The starting design was a 113-residue nanobody set against nicotinate-nucleotide adenylyltransferase. Residues are numbered sequentially along each chain, without an antibody numbering scheme.

Target: MRAVYPGSFNPPTIGHIAIVNSAIDHFGISELHLAISTVALGKEKLTVPSVADRVEILRRSLNQIPEASVLETRKQLIADIAEGYDLVILGADKWAQLHDLAFYKDQEHMTQCLRRLPKLAVAPRDGIAVPQEILLTVPEEINSISSSQVRRGKFEWMTKEAYEIGKDRGFWGIS

Starting nanobody: DVQLQASGGGSVQAGGSLRLSCVASQNISIFGGIGWYRQVPGSQRERVALIYQGKITYAGSVEGRFTISRDNAKNSIYLQMNNLKPEDSAVYYCRARRYVAYWGQGTQVTVSS

Modelled complex:
């Protein structure tokens, strides 16, 4: 089984690692790509950390997970990223994006994209409704972990590798 | 911090059997995913057997020949390997996971034809 997990991973968190491990175990995944889009509406050179830095840090955060690797993609739509995979894993932000008309030409385009999706698994997040049949079971303590809260100072939620590299290179405001 | 100690590897002729053991430094009942992986030099580790939420799964190449089990009272994970083939030769690693994974140091299995 080949799976894809699109996300920003900015930074990678212990929540991302828990989702990856739970999905691998639950579905018997042999190949899992964590996909980072290189296209940020022409803004990729203005970000710190850059896409290249995030890819490196994510790869190091996955070093103990043999089924997992990082994929760079120029695709932005989830249906396009998931093409050729048996399973797509979504976090809460990508679940919301999947049903947001702002990302599509129109309603017909969204409907066509949703029909193209492979099997879904959605990671739980406090306050986000997800159908039970596609909800991925993870340890409950990670449901509140997010990269945005890490960027606001919850550095203990970072992967060890992201914290060390981020501190050394001045990413994410780590003092 | 969790430590896993793997043992029970060795040399055996094709058709033979071995039983691998893995002892955890903590109560293994807290782990949601428990398994065995194997690695041939120059390749990535591959999953051989998994216990997850009471469900057992095997790699197709070992199904019907290998049996994973656990003994919570002994903090131990086992892999019974029967009808061994030369292609089963590898270093075998036990794994225990809650949200992050912990790995044993590995035990060598060598099957001669």
């Amino acid at each position: 089984m080949r799976a894809v997990y699109p996300g920003s991973f900015n930074p990678p968190t212990i929540g991302h690692i828990a989702i990856v491990n739970s999905a691998i175990d639950h579905f018997g995944i042999s190949e899992l790509h964590l996909a980072i889009s290189t296209v940020a509406l022409g803004k990729e050179k203005l970000t710190v950390p850059s896409v290249a830095d995030r890819v490196e840090i994510l790869r190091r955060s996955l070093n103990q997970i043999p089924e997992a690797s990082v994929l760079e993609t120029r695709k932005q739509l989830i249906a396009d990223i998931a093409e050729g995979y048996d399973l797509v894993i979504l976090g809460a932000d990508k679940w919301a994006q999947l049903h947001d008309l702002a990302f599509y030409k129109d309603q017909e385009h969204m409907t066509q994209c949703l029909r193209r999706l492979p099997k879904l698994a959605v990671a739980p997040r406090d306050g986000i409704a997800v159908p039970q049949e596609i909800l991925l079971t993870v340890p409950e303590e990670i449901n509140s972990i997010s990269s945005s809260q890490v960027r606001r100072g919850k550095f203990e939620w970072m992967t060890k590798e992201a914290y060390e590299i981020g501190k050394d290179r001045g990413f994410w405001g780590i003092s | 911090d969790v430590q896993l100690q793997a043992s029970g590897g060795g040399s055996v002729q094709a058709g033979g059997s071995l039983r691998l053991s893995c002892v955890a430094s903590q109560n293994i009942s807290i782990f949601g995913g428990i398994g065995w992986y194997r690695q041939v030099p120059g390749s990535q580790r591959e999953r051989v057997a998994l216990i997850y939420q009471g469900k057992i799964t095997y790699a197709g190449s070992v199904e019907g020949r290998f049996t994973i089990s656990r003994d919570n009272a002994k903090n131990s994970i086992y892999l019974q390997m029967n009808n061994l083939k030369p292609e089963d030769s590898a270093v075998y690693y036990c794994r225990a996971r809650r949200y992050v994974a912990y790995w044993g140091q590995g035990t060598q299995v060598t099957v001669s034809s």

All structures and binding outcomes described here were computed, and none was measured.

The nanobody lay across a target helix carrying A18, N21, D25 and H26. From CDR2, L50 rested against target D25, and Y52 against D25 and H26. In CDR3, R95 and R97 formed salt bridges with target D25, R98 paired with target E141, and Y99 touched target A18. Framework residues Y37, R45, R47 and W103 met the target around G28, I29 and Q64 to E67. Each variant was made from the best design so far and compared with it.

The variant R95→H was predicted to bind worse. In CDR3, the arginine had hydrogen-bonded to target N21 and paired with D25, whereas the histidine variant could not be placed reliably. Histidine is shorter and mostly uncharged, so it was probably a poor partner for the aspartate.

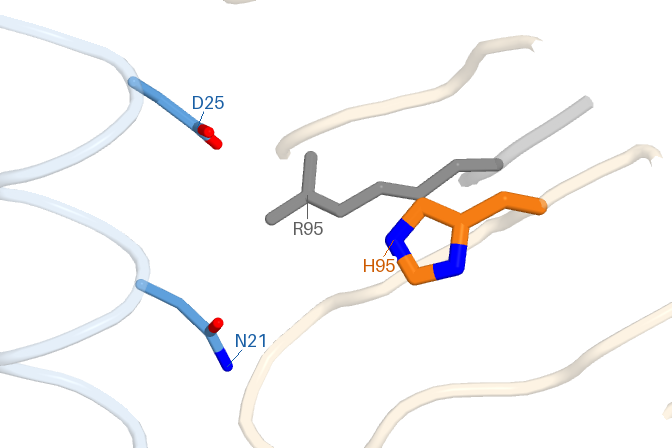
R95→H beside target N21 and D25, with the old side chain gray, the new one orange and target residues blue. Here and below, any dashes link polar atoms that lie close in one sampled model; the description keeps to bonds found in a majority of the models.

Y52→F, in CDR2, was also predicted to bind worse. The tyrosine had lain against target D25 and H26, and removing its hydroxyl left the binding position uncertain. A wholly nonpolar ring may suit these polar neighbors less well, although the tyrosine had shown no hydrogen bond.

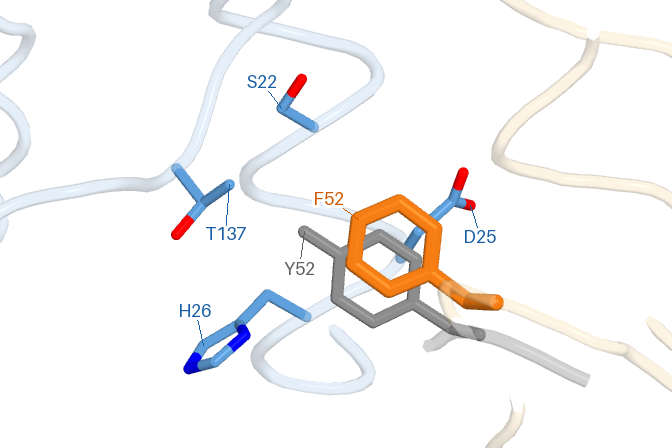
Y52→F with target S22, D25, H26 and T137.

With Y99→I, the nanobody was predicted to bind far better. The CDR3 tyrosine had touched target A18 and made a backbone hydrogen bond to N21. Isoleucine kept both and also reached target I14, P139, E141 and I142. Its compact, branched side chain seemed to fit this largely hydrophobic patch more closely, and the mutation was carried forward.

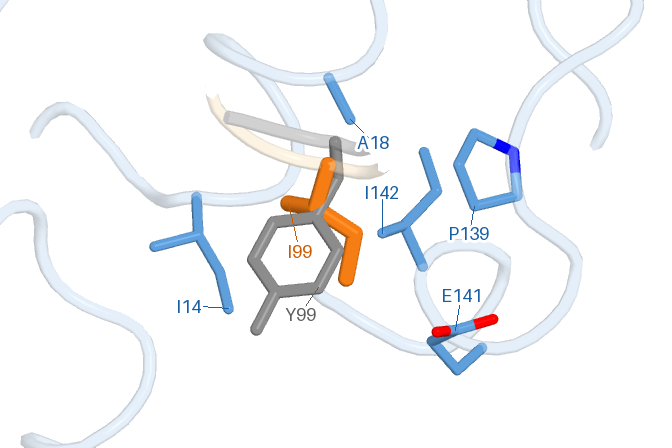
Y99→I among target I14, A18, P139, E141 and I142.

The combination Y52→T, R97→T and R98→F was predicted to bind far worse, and it yielded no dependable arrangement. It removed the ring beside target D25 and H26, together with the CDR3 salt bridges from R97 to target D25 and from R98 to target E141. Lost charge pairing was a plausible cause, but the mutations could not be judged separately.

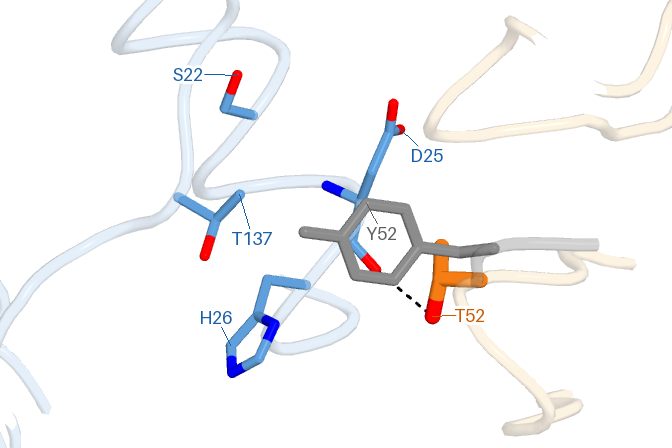
Y52→T near target S22, D25, H26 and T137.

L50→I gave a variant predicted to bind worse. Leucine had sat against target D25, which isoleucine only grazed. The two are equal in size, but isoleucine branches nearer the backbone, so shape probably mattered at this CDR2 position.

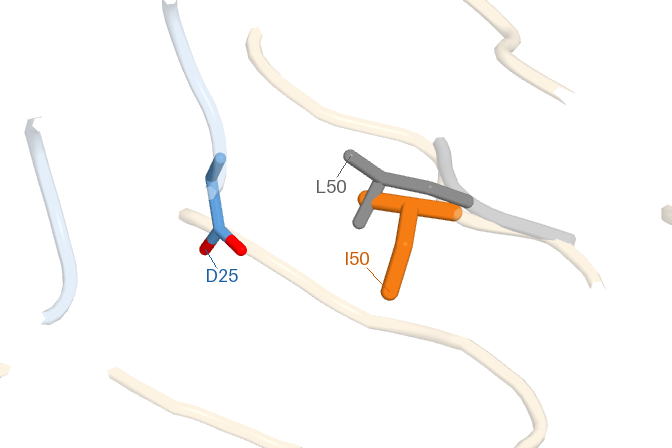
L50→I next to target D25.

Together, L50→F, R98→Y and V100→L were predicted to make the nanobody bind far worse. The original residues had met target D25, E141 and I17, respectively, the last from CDR3 position 100. Without a trustworthy model of the new complex, the contacts could not show which replacement was responsible.

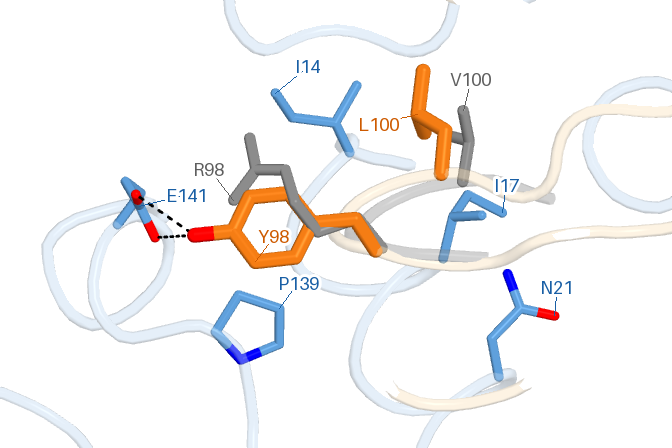
R98→Y and V100→L with target I14, I17, N21, P139 and E141.

A variant carrying G32→M, Y52→H and R98→Y was predicted to bind better. In CDR1, methionine reached target P139, where glycine had made no lasting contact. Histidine preserved the contacts with target D25 and H26 using a smaller polar ring. Y98 exchanged the salt bridge to target E141 for a hydrogen bond and lay against both E141 and P139, while binder R97 gained a hydrogen bond to target S22. Fuller coverage of the proline may have helped, though no mutation could be credited alone. All three were kept.

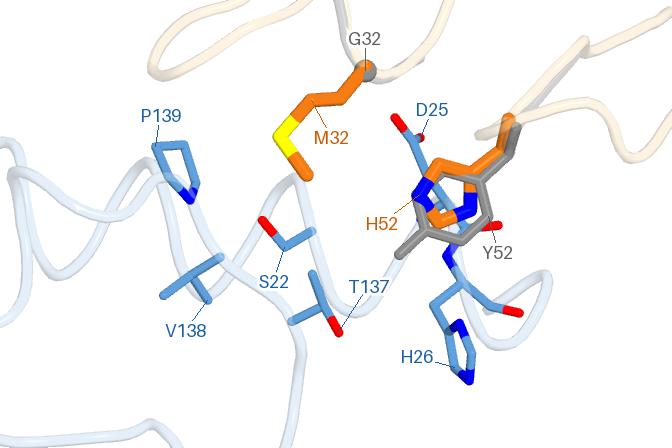
Y52→H and G32→M with target S22, D25, H26 and T137 to P139.

For L50→F, H52→N and I99→Y, the prediction was far worse binding. F50 still met target D25, but N52 scarcely reached D25 and H26. Y99 retained most of the isoleucine's partners, though not target E141. Elsewhere, binder Y37 lost target P66 and E67, while binder M32, R47 and Q53 gained contacts. The result agreed with the earlier preference for isoleucine at 99, although the CDR2 mutations may also have contributed.

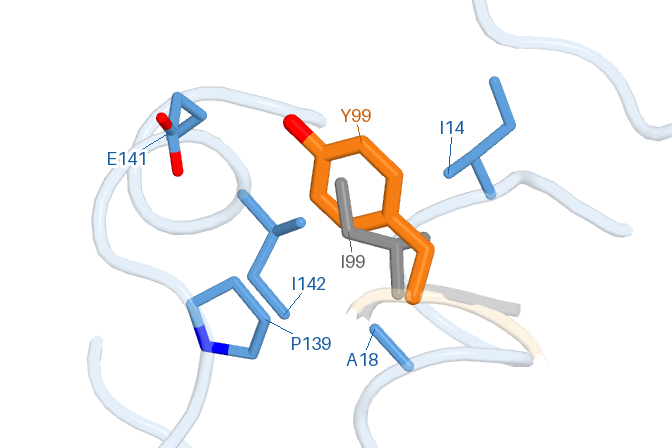
I99→Y among target I14, A18, P139, E141 and I142.

L50→D, Y98→A and I99→V produced a nanobody predicted to bind far worse, with no reliable position on the target. Aspartate put a negative charge where leucine had met target D25, and the smaller CDR3 residues offered less surface to the patch around target P139. Repulsion, looser packing or both could have been responsible.

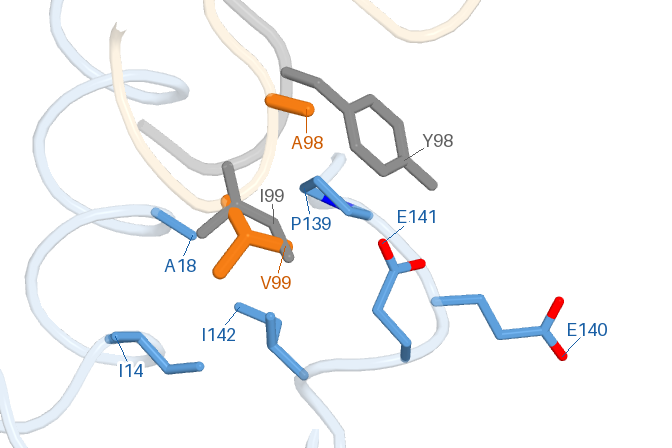
I99→V and Y98→A with target I14, A18 and P139 to I142.

The set G33→L, Y98→L and V100→F was likewise predicted to bind far worse. G33, in CDR1, had only brushed target D25, Y98 had hydrogen-bonded to target E141, and V100 had touched target I17. Added bulk at 33 or 100 might have crowded the helix, and leucine at 98 could not make the tyrosine's side-chain bond, but the model was too uncertain to decide.

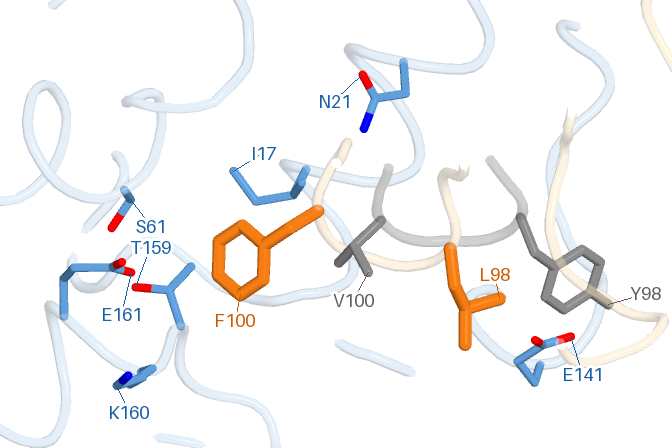
Y98→L and V100→F with target residues including I17, N21 and E141.

When L50→A, Y98→W and I99→S were combined, the variant was predicted to bind far worse. Alanine lost target D25, and the nanobody shifted. W98 occupied the patch of target A18, P139 and I142 and took over the backbone bond to N21, while S99 only skimmed target I17 and N21. Binder F31, in CDR1, gained target T137 to P139 as binder M32 and Y37 lost contacts. The large ring apparently did not compensate for what was lost, including the hydrophobic bulk at 50 and 99.

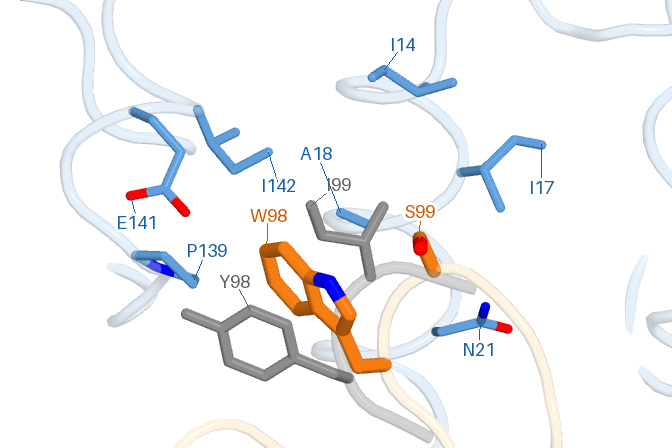
Y98→W and I99→S with target I14, I17, A18, N21, P139, E141 and I142.

On its own, L50→R was predicted to bind far worse. Arginine kept the leucine's contact with target D25 and added a hydrogen bond to its backbone, but formed no salt bridge. These contacts did not explain the decline. One possibility was the cost of confining a long, charged side chain in a space suited to leucine.

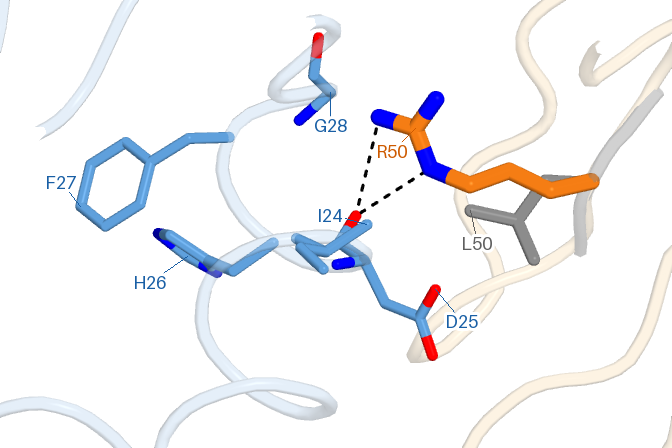
L50→R beside target I24 to G28.

Far worse binding was predicted for L50→H, R97→K and V100→T, which could not be positioned with confidence. Polar residues replaced the hydrophobic ones against target D25 and I17. Lysine kept the charge at 97 but lacked the broad guanidinium group of the arginine, which had engaged target N21, S22 and D25. Any of these changes may have mattered.

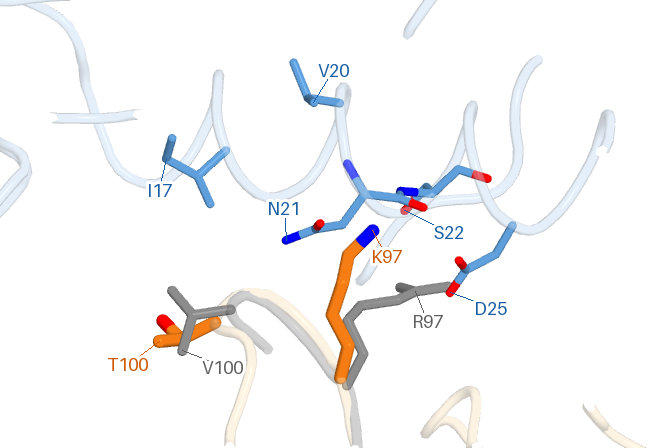
R97→K and V100→T laid onto the earlier design's pose, with target I17, V20, N21, S22 and D25.

With Q53→L, Y98→F and V100→L, the nanobody was predicted to bind better. In CDR2, leucine settled against target T137, which glutamine had hardly reached. The nanobody shifted, and F98 gave up target E141 to lie against A18, P139 and I142, with a backbone hydrogen bond to N21. L100 lost the valine's contact with target I17. Binder F31 gained target V138 and P139, and binder H52 gained target S22, while M32 and Y37 lost contacts. The shift resembled that seen with W98, but here L50 and I99 remained, which may explain the different outcome. The three mutations were carried forward as a group.

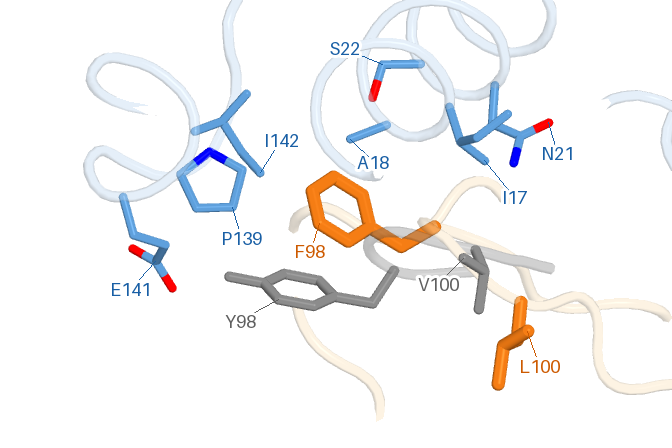
Y98→F and V100→L with target I17, A18, N21, S22, P139, E141 and I142.

F31→Y, R97→G and I99→M led to a variant predicted to bind far worse. F31 had covered target V138 and P139, and I99 now lay against target I14 and A18. R97 had formed salt bridges with both target D25 and E67, which glycine could not replace. That loss was a likely contributor, although no dependable complex emerged to test the idea.

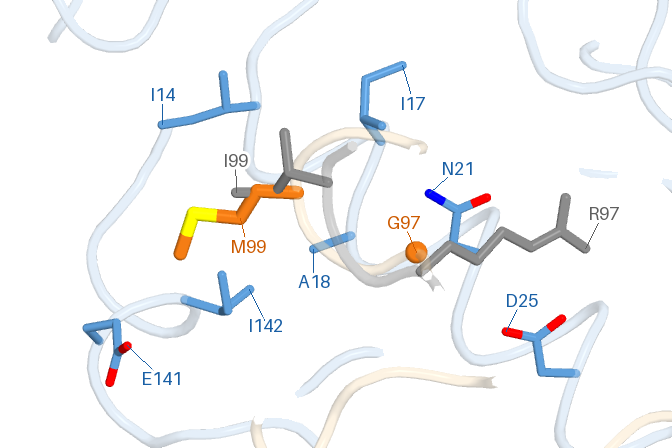
I99→M and R97→G with target I14, I17, A18, N21, D25, E141 and I142.

The variant with F31→I, H52→I and R95→G was predicted to bind far worse, and its placement was unresolved. It removed the ring against target V138 and P139, the histidine side chain that hydrogen-bonded to target H26, and a salt bridge to target D25. The individual effects were unknown, but the result was consistent with the earlier single mutations at 52 and 95.

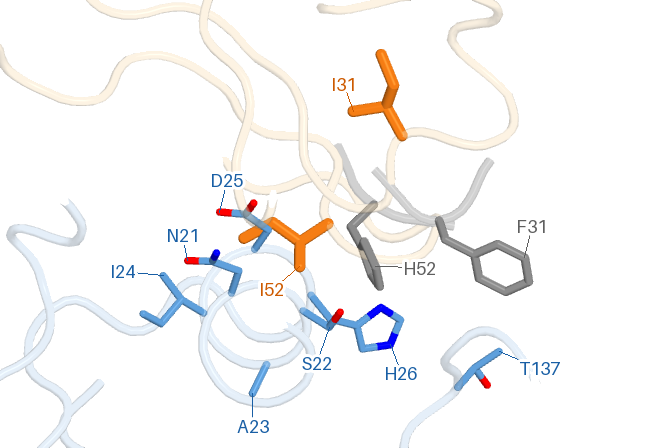
H52→I and F31→I laid onto the earlier design's pose, with target N21 to H26 and T137.

The best design overall carried G32→M, Y52→H, Q53→L, R98→F, Y99→I and V100→L. It was predicted to bind far better than the starting nanobody, and its interface was modelled with confidence.

Final nanobody: DVQLQASGGGSVQAGGSLRLSCVASQNISIFMGIGWYRQVPGSQRERVALIHLGKITYAGSVEGRFTISRDNAKNSIYLQMNNLKPEDSAVYYCRARFILAYWGQGTQVTVSS

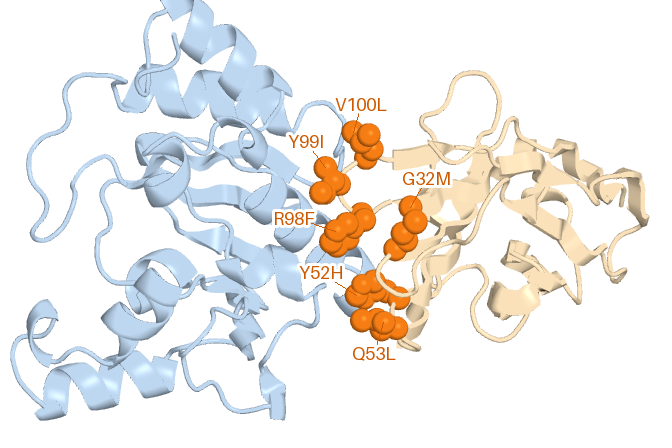
The final complex, with the target pale blue, the binder pale orange and side chains that differ from the start as orange spheres.

Taken together, the predictions favored a binder that met both a polar and a hydrophobic region of this target. Around target D25 and H26, they favored arginines at binder positions 95 and 97, leucine at 50 and a polar ring such as histidine at 52, with framework R47 bonding to the backbone of target G28 and I29. For the region spanning target I14, A18, T137 to P139 and I142, they favored isoleucine at 99, phenylalanine at 98 and 31, and leucine at 53. Support was most direct at 50, 52, 95 and 99, where single mutations were tested. The salt bridge to target E141 and the contacts of binder Y37 appeared dispensable. The predictions argued against replacing L50 or the arginines facing target D25, putting a wholly nonpolar residue at 52, or exchanging I99 for tyrosine or a smaller side chain.